Engineer: The target is the septum site-determining protein MinD from Thermoanaerobacter.

Target sequence: MRTVYWSAGETAYKTLLAIKEAEKTNSILVDFKEFFPSIHKYFGIDYVPKTELLEFIKRGKTDIELFLSVRKKVRLFTGFNIEDSLKFNTEDMMKIIEMLGPDAVFDTNGGIFFSSTYAALKNADKIYVVMEPFELSYYTTSEYIRFLIQQWDIPADIMIGVVIGKGDVDAAAAVTGLKRVIRERI

Starting minibinder: MSEERFEAVVAHMVDVVKRESPPEMVDILKESLREQYDDSGGEPSLRDVVRVQEGVAERLIRDMN

Here is the predicted structure of the unmutated complex.
């Protein structure tokens, strides 16, 4: 299963939930926060440069294990710093997702301006739509969800709203129109 | 950041938009990123550049309605 964590705005809660999900499901944890990969810092391990990954893609290789790090039984793809990000386009991101295989959890930049976010959403089996615990977040998320559905053809039925902490789950569901909204505590 | 690095960042963020989004979104994104670069005196933080997208997206998505 490919599980994607997405948010309209930046939030660390999304990243923490992605880590927890990957540990629970024994999936590859994928840091797709372009420019600002951070999950390797949480595990106290080094960022792995992606310079040679382009050659792997050009040669049609399907094995990505050389670019995975292992810590505490989690297999981590450390993502793309700015130097690496600028070398990869949308088609490259699609190929990387194929190389990562069917069992992966993606943390993303969120929003709508990164090729890795688009590629992750287009290949997702399940999408967690993470919201801050207040109404402005629900309204902003509602507008972005409309864009994802209408412009990017992302299926609404694979989206699950996530409200953090003391947020109003019923209000989030009403505003966003999502059929499923859950609560998570961090 | 250098102007060369900035143009590469702009092109990268535009890559997905020009393929999958309304054409006016590309122009507004480029204009907004240029304004951020100029307002910073050529020294925007990378975080500031990324945050321009939030304002652009809200404006365009609102206008689509």
């Amino acid at each position: 299963m490919r599980t994607v964590y997405w948010s309209a705005g930046e939030t660390a809660y999304k990243t923490l939930l992605a880590i927890k999900e990957a540990e629970k499901t024994n999936s590859i944890l994928v840091d797709f926060k372009e420019f600002f990969p951070s999950i390797h810092k949480y595990f106290g391990i080094d960022y792995v440069p992606k310079t040679e990954l382009l050659e792997f893609i050009k040669r049609g290789k399907t094995d990505i294990e050389l670019f995975l790090s292992v810590r505490k039984k989690v297999r981590l793809f450390t993502g793309f710093n700015i130097e690496d990000s600028l070398k990869f386009n949308t088609e490259d991101m699609m190929k990387i997702i194929e190389m990562l295989g069917p069992d992966a959890v993606f943390d993303t930049n969120g929003g709508i301006f990164f090729s890795s976010t688009y590629a992750a959403l287009k290949n997702a089996d399940k999408i967690y739509v993470v919201m801050e615990p207040f109404e402005l977040s629900y309204y902003t998320t509602s507008e972005y969800i409309r864009f994802l559905i209408q412009q990017w053809d992302i299926p609404a039925d694979i989206m699950i709203g996530v409200v953090i902490g003391k947020g109003d789950v019923d209000a989030a569901a009403a505003v966003t129109g999502l059929k499923r909204v859950i609560r998570e505590r961090i | 950041m250098s102007e060369e690095r900035f143009e590469a960042v702009v092109a990268h963020m535009v890559d997905v938009v020009k393929r999958e989004s309304p054409p006016e979104m590309v122009d507004i994104l480029k204009e907004s990123l240029r304004e951020q670069y100029d307002d910073s005196g050529g020294e925007p933080s990378l975080r500031d550049v990324v945050r321009v997208q939030e304002g652009v997206a809200e404006r365009l998505i609102r206008d689509m309605n």

Analyst: Every structure and change in binding discussed here is a computed prediction, not a measurement.

Engineer: The first variant is A8L/S21Y/E58V/I61Y. The binder's Ile61 rests on target Glu143 and Tyr144. Its Ala8 grazes target Leu86, its Ser21 target Phe147 and Trp152, and its Glu58 target Tyr144. What is your verdict?

Analyst: Unfavourable; predicted binding goes down, so the starting design stays the parent. No reliable bound arrangement emerges. The added bulk may crowd the interface, but no single swap can be blamed.

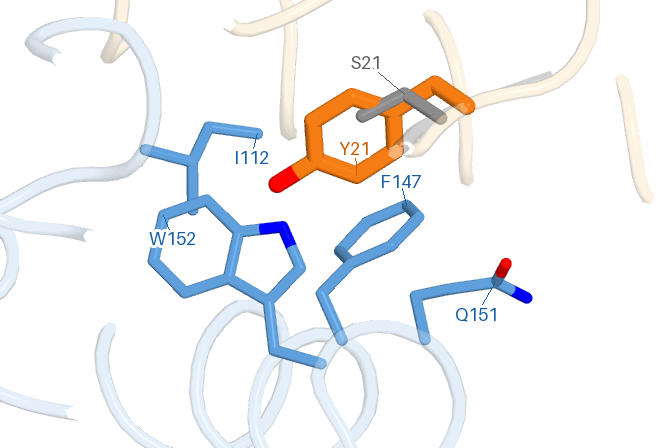
S21Y beside target Ile112, Phe147, Gln151 and Trp152, with the old side chain gray, the new one orange and target residues blue. Dashes in these pictures mark polar contacts in a single prediction; the description keeps to bonds found in a majority of the models.

Engineer: In the binder, Val17 touches target Phe113, Ser21 sits in a loop near target Phe147, and Ala57 meets target Ile112, Phe113 and Tyr144. Does V17A/S21F/A57G weaken or strengthen the association?

Analyst: It greatly strengthens the predicted association and becomes the parent. The new Phe21 lies against target Ile112, Phe113 and Phe147. Binder Ala17 still reaches target Phe113, while Gly57 makes only glancing contact. Plausibly the ring covers a hydrophobic patch and the smaller residues make room, though their contributions cannot be separated.

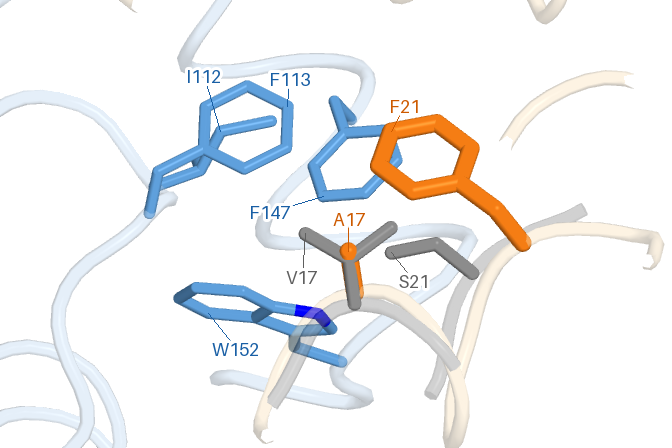
S21F and V17A with target Ile112, Phe113, Phe147 and Trp152.

Engineer: Next is H12F/M13F/D15N/E58D. Binder His12 hydrogen-bonds to target Glu34 and touches Leu86. The binder's Met13, Asp15 and Glu58 only skim the target, near Phe35, Asn89 and Tyr144 respectively. Beneficial, detrimental or neutral?

Analyst: Strongly detrimental in the prediction, and the parent stays. The complex is too uncertain to read contacts from. Two new rings side by side on helix 1 may be hard to accommodate.

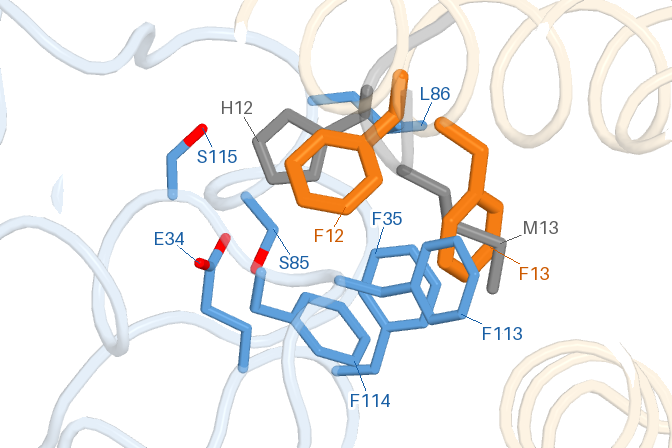
H12F and M13F near target Glu34, Phe35, Leu86, Phe113 and Phe114.

Engineer: On binder helix 1, Arg5 leans on target Ile82 and Arg19 brushes target Thr90. Would R5W/R19E give a stronger or weaker binder?

Analyst: Much weaker, as modelled. Binder Trp5 spreads across target Ile82, Glu83 and Leu86, but the new Glu19 finds no steady partner. Removing two positive charges and adding a negative one may suit this surface poorly, given target acids such as Glu83 and Glu91.

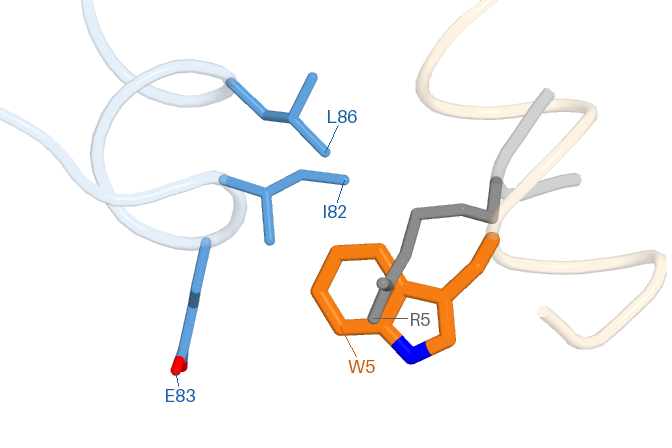
R5W with target Ile82, Glu83 and Leu86.

Engineer: V9I/R19Y replaces that same Arg19 along with binder Val9, which sits on target Phe35. How is the bound state affected?

Analyst: It is predicted to be destabilised. Binder Tyr19 reaches target Thr90 and Tyr118 and makes a backbone hydrogen bond to Trp152. However, binder Ile9 leaves target Phe35 for Ile82 and Leu86, and binder Ala17 loses target Phe113. The gains may not repay the loss of those aromatic contacts.

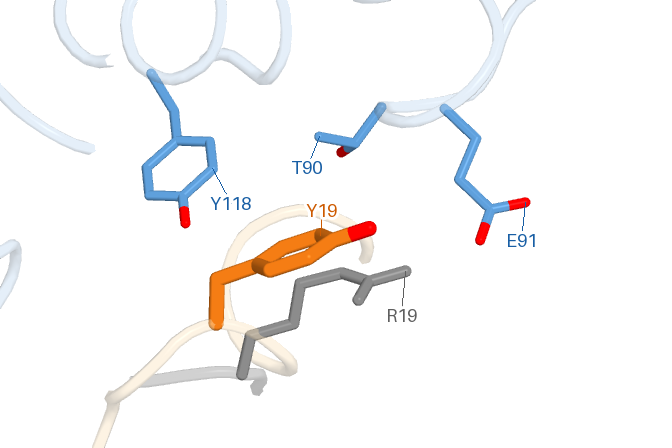
R19Y with target Thr90, Glu91 and Tyr118.

Engineer: The binder's Glu20 lies against target Trp152, its Leu29 grazes target Phe113, and its Leu46 nestles among target Phe35, Phe36 and Ile82. Would E20D/L29I/L46F help or hurt?

Analyst: It is expected to hurt badly. Binder Asp20 touches target Phe147 and hydrogen-bonds to Trp152, and binder Ile29 settles on target Phe113, but the new Phe46 misses target Phe35. A ring may fit leucine's site poorly, though the contacts hardly explain so large a drop.

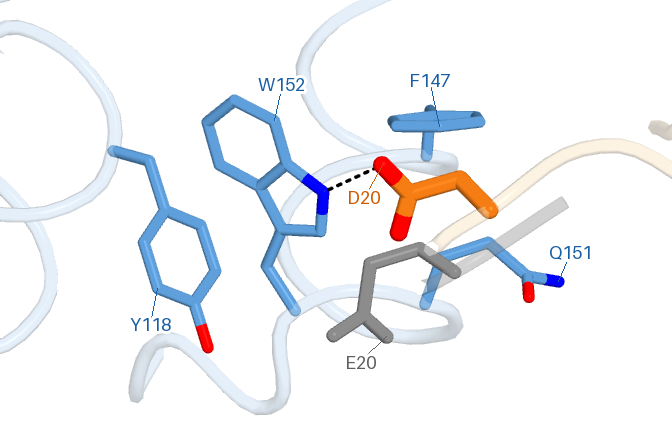
E20D with target Tyr118, Phe147, Gln151 and Trp152.

Engineer: Ile61, on binder helix 3, contacts target Ile112, Glu143, Tyr144 and Phe147. What verdict would you give I61L alone?

Analyst: Unfavourable; computed binding falls. Leucine keeps the hydrophobic partners but loses target Glu143, and binder Asn65 loses its hydrogen bonds to that residue too. Moving the side chain's branch point outward seems to change how the helix end is seated.

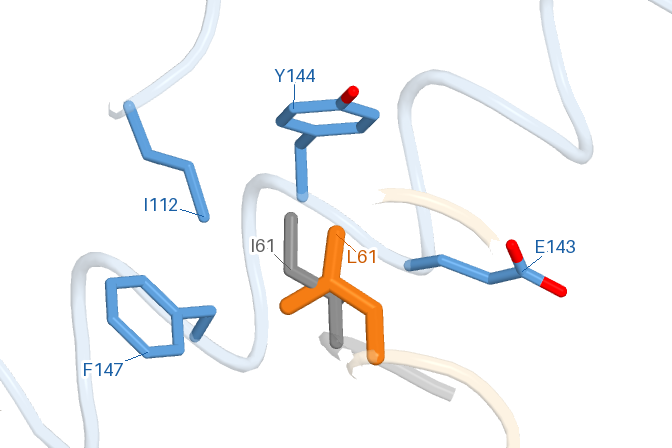
I61L among target Ile112, Glu143, Tyr144 and Phe147.

Engineer: Binder Val16 touches target Ser115, and binder Val50 sits against target Phe35, Phe36 and Phe114. Does V16T/V50Y strengthen or weaken the association?

Analyst: It sharply weakens the predicted association, leaving no dependable placement for the binder. Tyrosine may be too large for that phenylalanine cluster, and threonine may bring a hydroxyl where a nonpolar group is preferred.

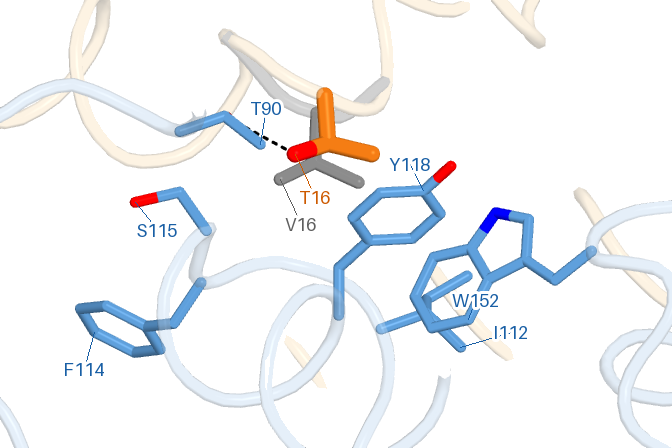
V16T near target Phe114, Ser115, Tyr118 and Trp152.

Engineer: V9A/L29I/L46F shortens binder Val9, which touches target Phe35, and repeats the swaps of the leucines by target Phe113 and Phe36. Which label fits?

Analyst: Detrimental, by a wide predicted margin, with no trustworthy complex to inspect. Both variants containing L29I/L46F fare badly, which casts suspicion on that pair, although alanine could also leave target Phe35 less covered.

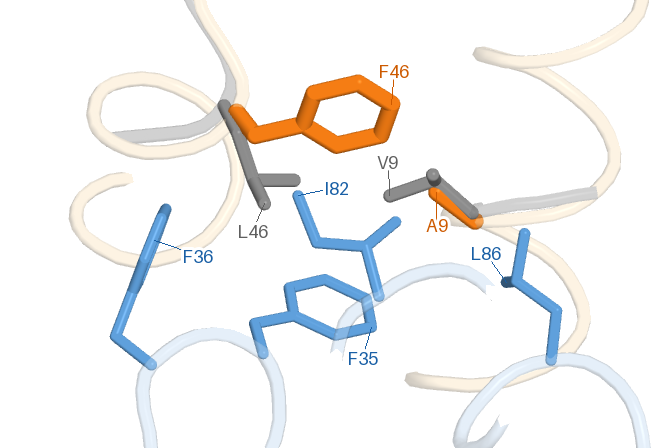
L46F and V9A with target Phe35, Phe36, Ile82 and Leu86.

Engineer: On binder helix 3, Arg47 lies along target Phe36 and Arg62 along target Glu143. Is R47Y/R62H a stronger or weaker binder?

Analyst: Weaker, by prediction. Binder Tyr47 retains target Phe36, but the new His62 scarcely reaches target Glu143, and binder Val50 loses target Phe35. Arginine's length and charge may suit the glutamate better, though either swap could be responsible.

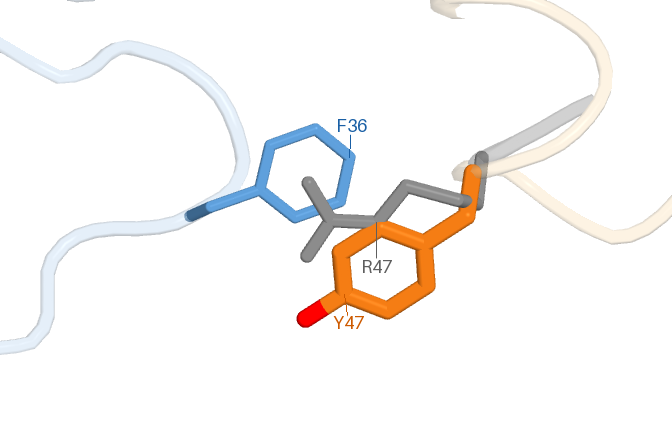
R47Y beside target Phe36.

Engineer: Binder Gln53, also on helix 3, touches target Phe113 and hydrogen-bonds to its backbone. How would you characterise the impact of Q53V on the bound state?

Analyst: The modelled bound state is stabilised, and this variant becomes the parent. Valine gives up the hydrogen bond but stays on target Phe113, while binder Met13 gains target Phe35 and Phe114. A compact nonpolar side chain probably lets the binder settle more closely around these rings.

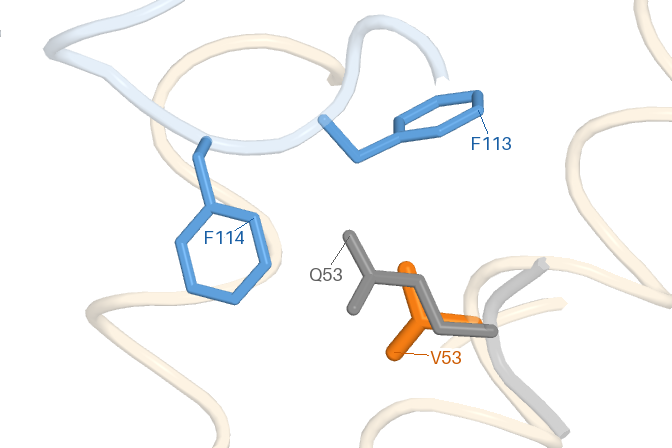
Q53V with target Phe113 and Phe114.

Engineer: Consider M13I/F21S/V53H/E58A. Besides those Met13 and Val53 contacts, binder Phe21 covers target Ile112, Phe113 and Phe147, and binder Glu58 touches target Tyr144. Help or hurt?

Analyst: It hurts predicted binding, and the binder sits differently. Its Ile13 and Ser21 have no lasting contacts, its His53 meets target Phe113 and Phe114, and its Ala58 backbone hydrogen-bonds to target Tyr144. Lost hydrophobic coverage at positions 13 and 21 is a likely cause.

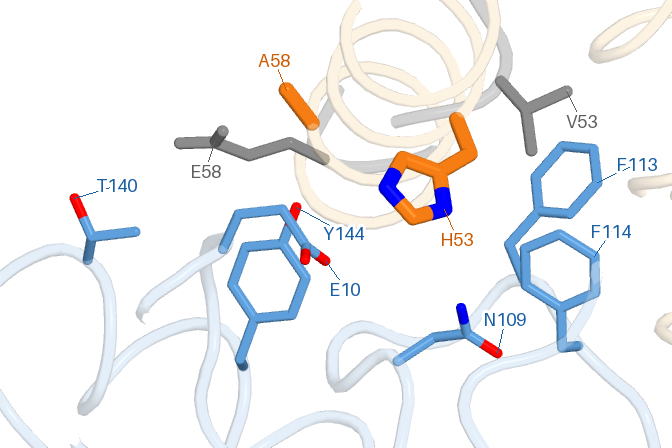
V53H and E58A near target Phe113, Phe114, Thr140 and Tyr144.

Engineer: The parent's Arg5 forms a salt bridge with target Glu83. Its Val16 touches target Phe113, Ser115, Tyr118 and Trp152, and its Leu46 target Phe35, Phe36 and Ile82. Your verdict on R5K/V16M/L46V?

Analyst: Very unfavourable; predicted binding drops steeply. Binder Lys5 and Val46 keep those partners, while Met16 trades target Phe113 for Phe114. Binder Ala17 and Phe21 also lose target Phe113, so the longer methionine may be disturbing its neighbours, although it is not tested alone.

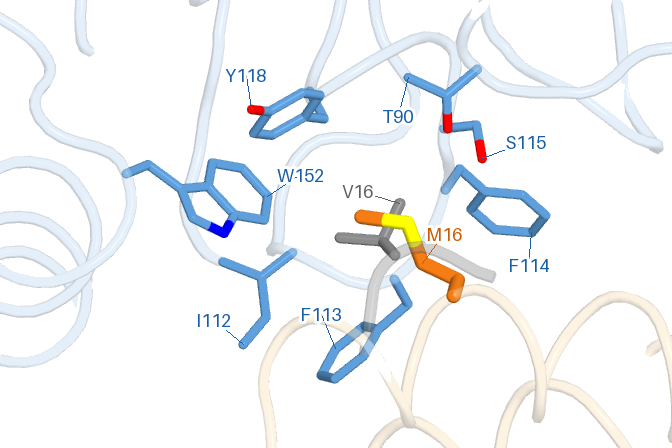
V16M among target Phe113, Phe114, Ser115, Tyr118 and Trp152.

Engineer: Binder Glu20 now hydrogen-bonds to target Tyr118 and touches Trp152, while binder Glu54 skims target Gly110 and Tyr144. Does E20G/E54N weaken or strengthen the association?

Analyst: It strengthens it in the prediction, giving a new parent. Both new residues touch the target only lightly, but binder Met13 and Leu29 gain target Phe113, and binder Ala8 gains target Leu86. Shedding two carboxylates beside an aromatic surface may allow a closer fit elsewhere.

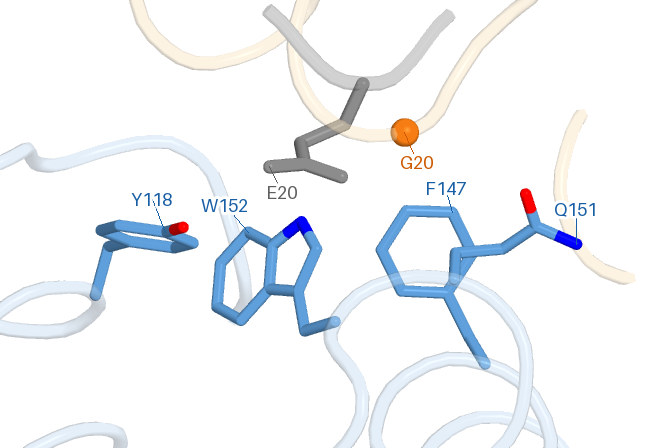
E20G with target Tyr118, Phe147, Gln151 and Trp152.

Engineer: Next is H12S/M13F/D15E/M64L. Binder His12 hydrogen-bonds to target Glu34 and touches Phe35 and Leu86. Binder Met13 meets target Phe35, Phe113 and Phe114, binder Asp15 has no steady partner, and binder Met64 rests on target Phe147 and Gln151. Beneficial, detrimental or neutral?

Analyst: Beneficial, as computed, and all four swaps carry forward. Binder Phe13 and Leu64 keep the methionines' partners, Glu15 hydrogen-bonds to target Thr90, and the new Ser12 makes only faint contact. M13F also appears in the poor variant containing H12F, so perhaps the ring suits this cluster when its neighbour is small, but the parents and other swaps differ too.

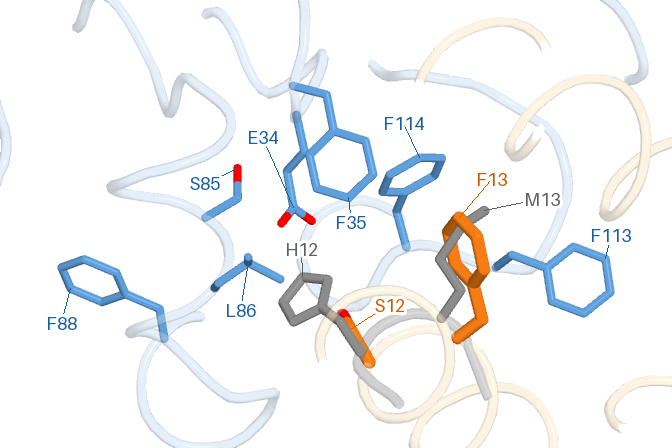
M13F and H12S near target Glu34, Phe35, Leu86, Phe113 and Phe114.

Engineer: Binder Ile61 still contacts target Ile112, Glu143, Tyr144 and Phe147. Would I61G make a stronger or weaker binder?

Analyst: A far weaker one, according to the prediction. Glycine merely brushes target Glu143, and even distant contacts go, including binder Arg47 with target Phe36. Removing the side chain probably leaves a hydrophobic gap and may loosen the helix.

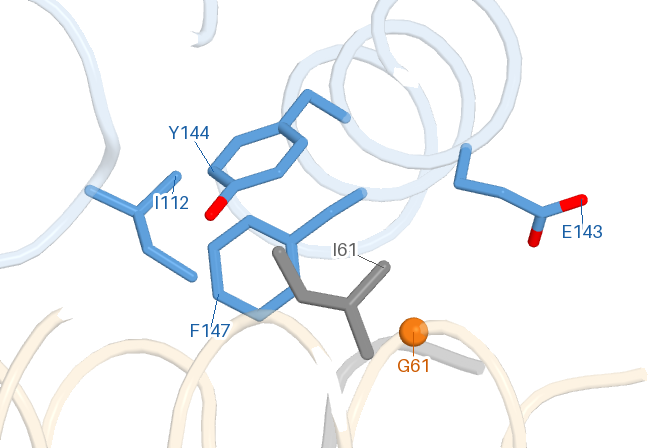
I61G with target Ile112, Glu143, Tyr144 and Phe147.

Engineer: E15R/I61V changes that same isoleucine and binder Glu15, the hydrogen-bond partner of target Thr90. What happens to the bound state?

Analyst: Its predicted stability is about the same, so the parent stays. Binder Val61 loses target Ile112 but keeps Glu143, Tyr144 and Phe147. Binder Arg15 has no steady contact, while hydrogen bonds appear from binder Arg19 to target Tyr118 and from binder Glu58 to target Thr140 and Tyr144. Valine branches like isoleucine and may preserve enough of the fit, or gains may offset losses.

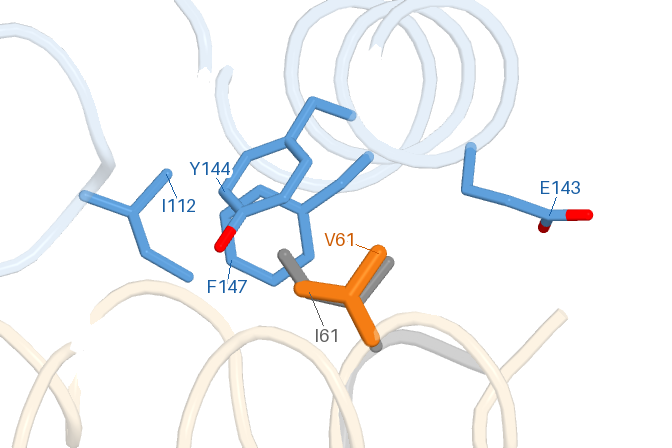
I61V with target Ile112, Glu143, Tyr144 and Phe147.

Engineer: Which design is best overall?

Analyst: The one combining V17A/S21F/A57G, Q53V, E20G/E54N and H12S/M13F/D15E/M64L. It has a confidently modelled interface and is predicted to bind far better than the start.

Final sequence: MSEERFEAVVASFVEVAKRGFPPEMVDILKESLREQYDDSGGEPSLRDVVRVVNGVGERLIRDLN

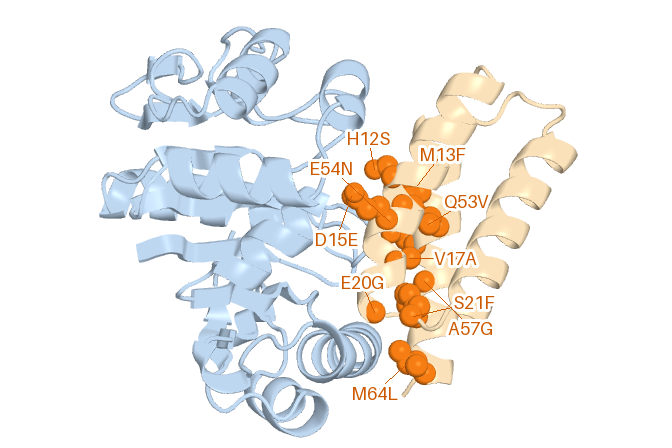
The whole final complex, with the target pale blue, the binder pale orange and side chains that differ from the start as orange spheres.

Engineer: What does this target want from a binder?

Analyst: The predictions favour a close hydrophobic fit around target Phe35, Phe113, Phe114 and Phe147. On the binder, that means phenylalanines at 13 and 21, compact nonpolar residues at 9, 16, 50 and 53, leucine at 46, and small residues at 12, 17, 20 and 57. Binder position 61 does best with isoleucine, or apparently valine, against target Glu143, Tyr144 and Phe147. Around this core, binder Arg5 pairs with target Glu83, and binder Arg62 and Asn65 meet target Glu143.

The predictions argue against leucine or glycine at binder position 61, rings at 46 or 50, and stripping away the interface arginines. Only positions 53 and 61 are changed alone, so the other preferences are inferred from combined swaps. Extra bulk is best avoided wherever it gains new contacts at the expense of those on the target's phenylalanines.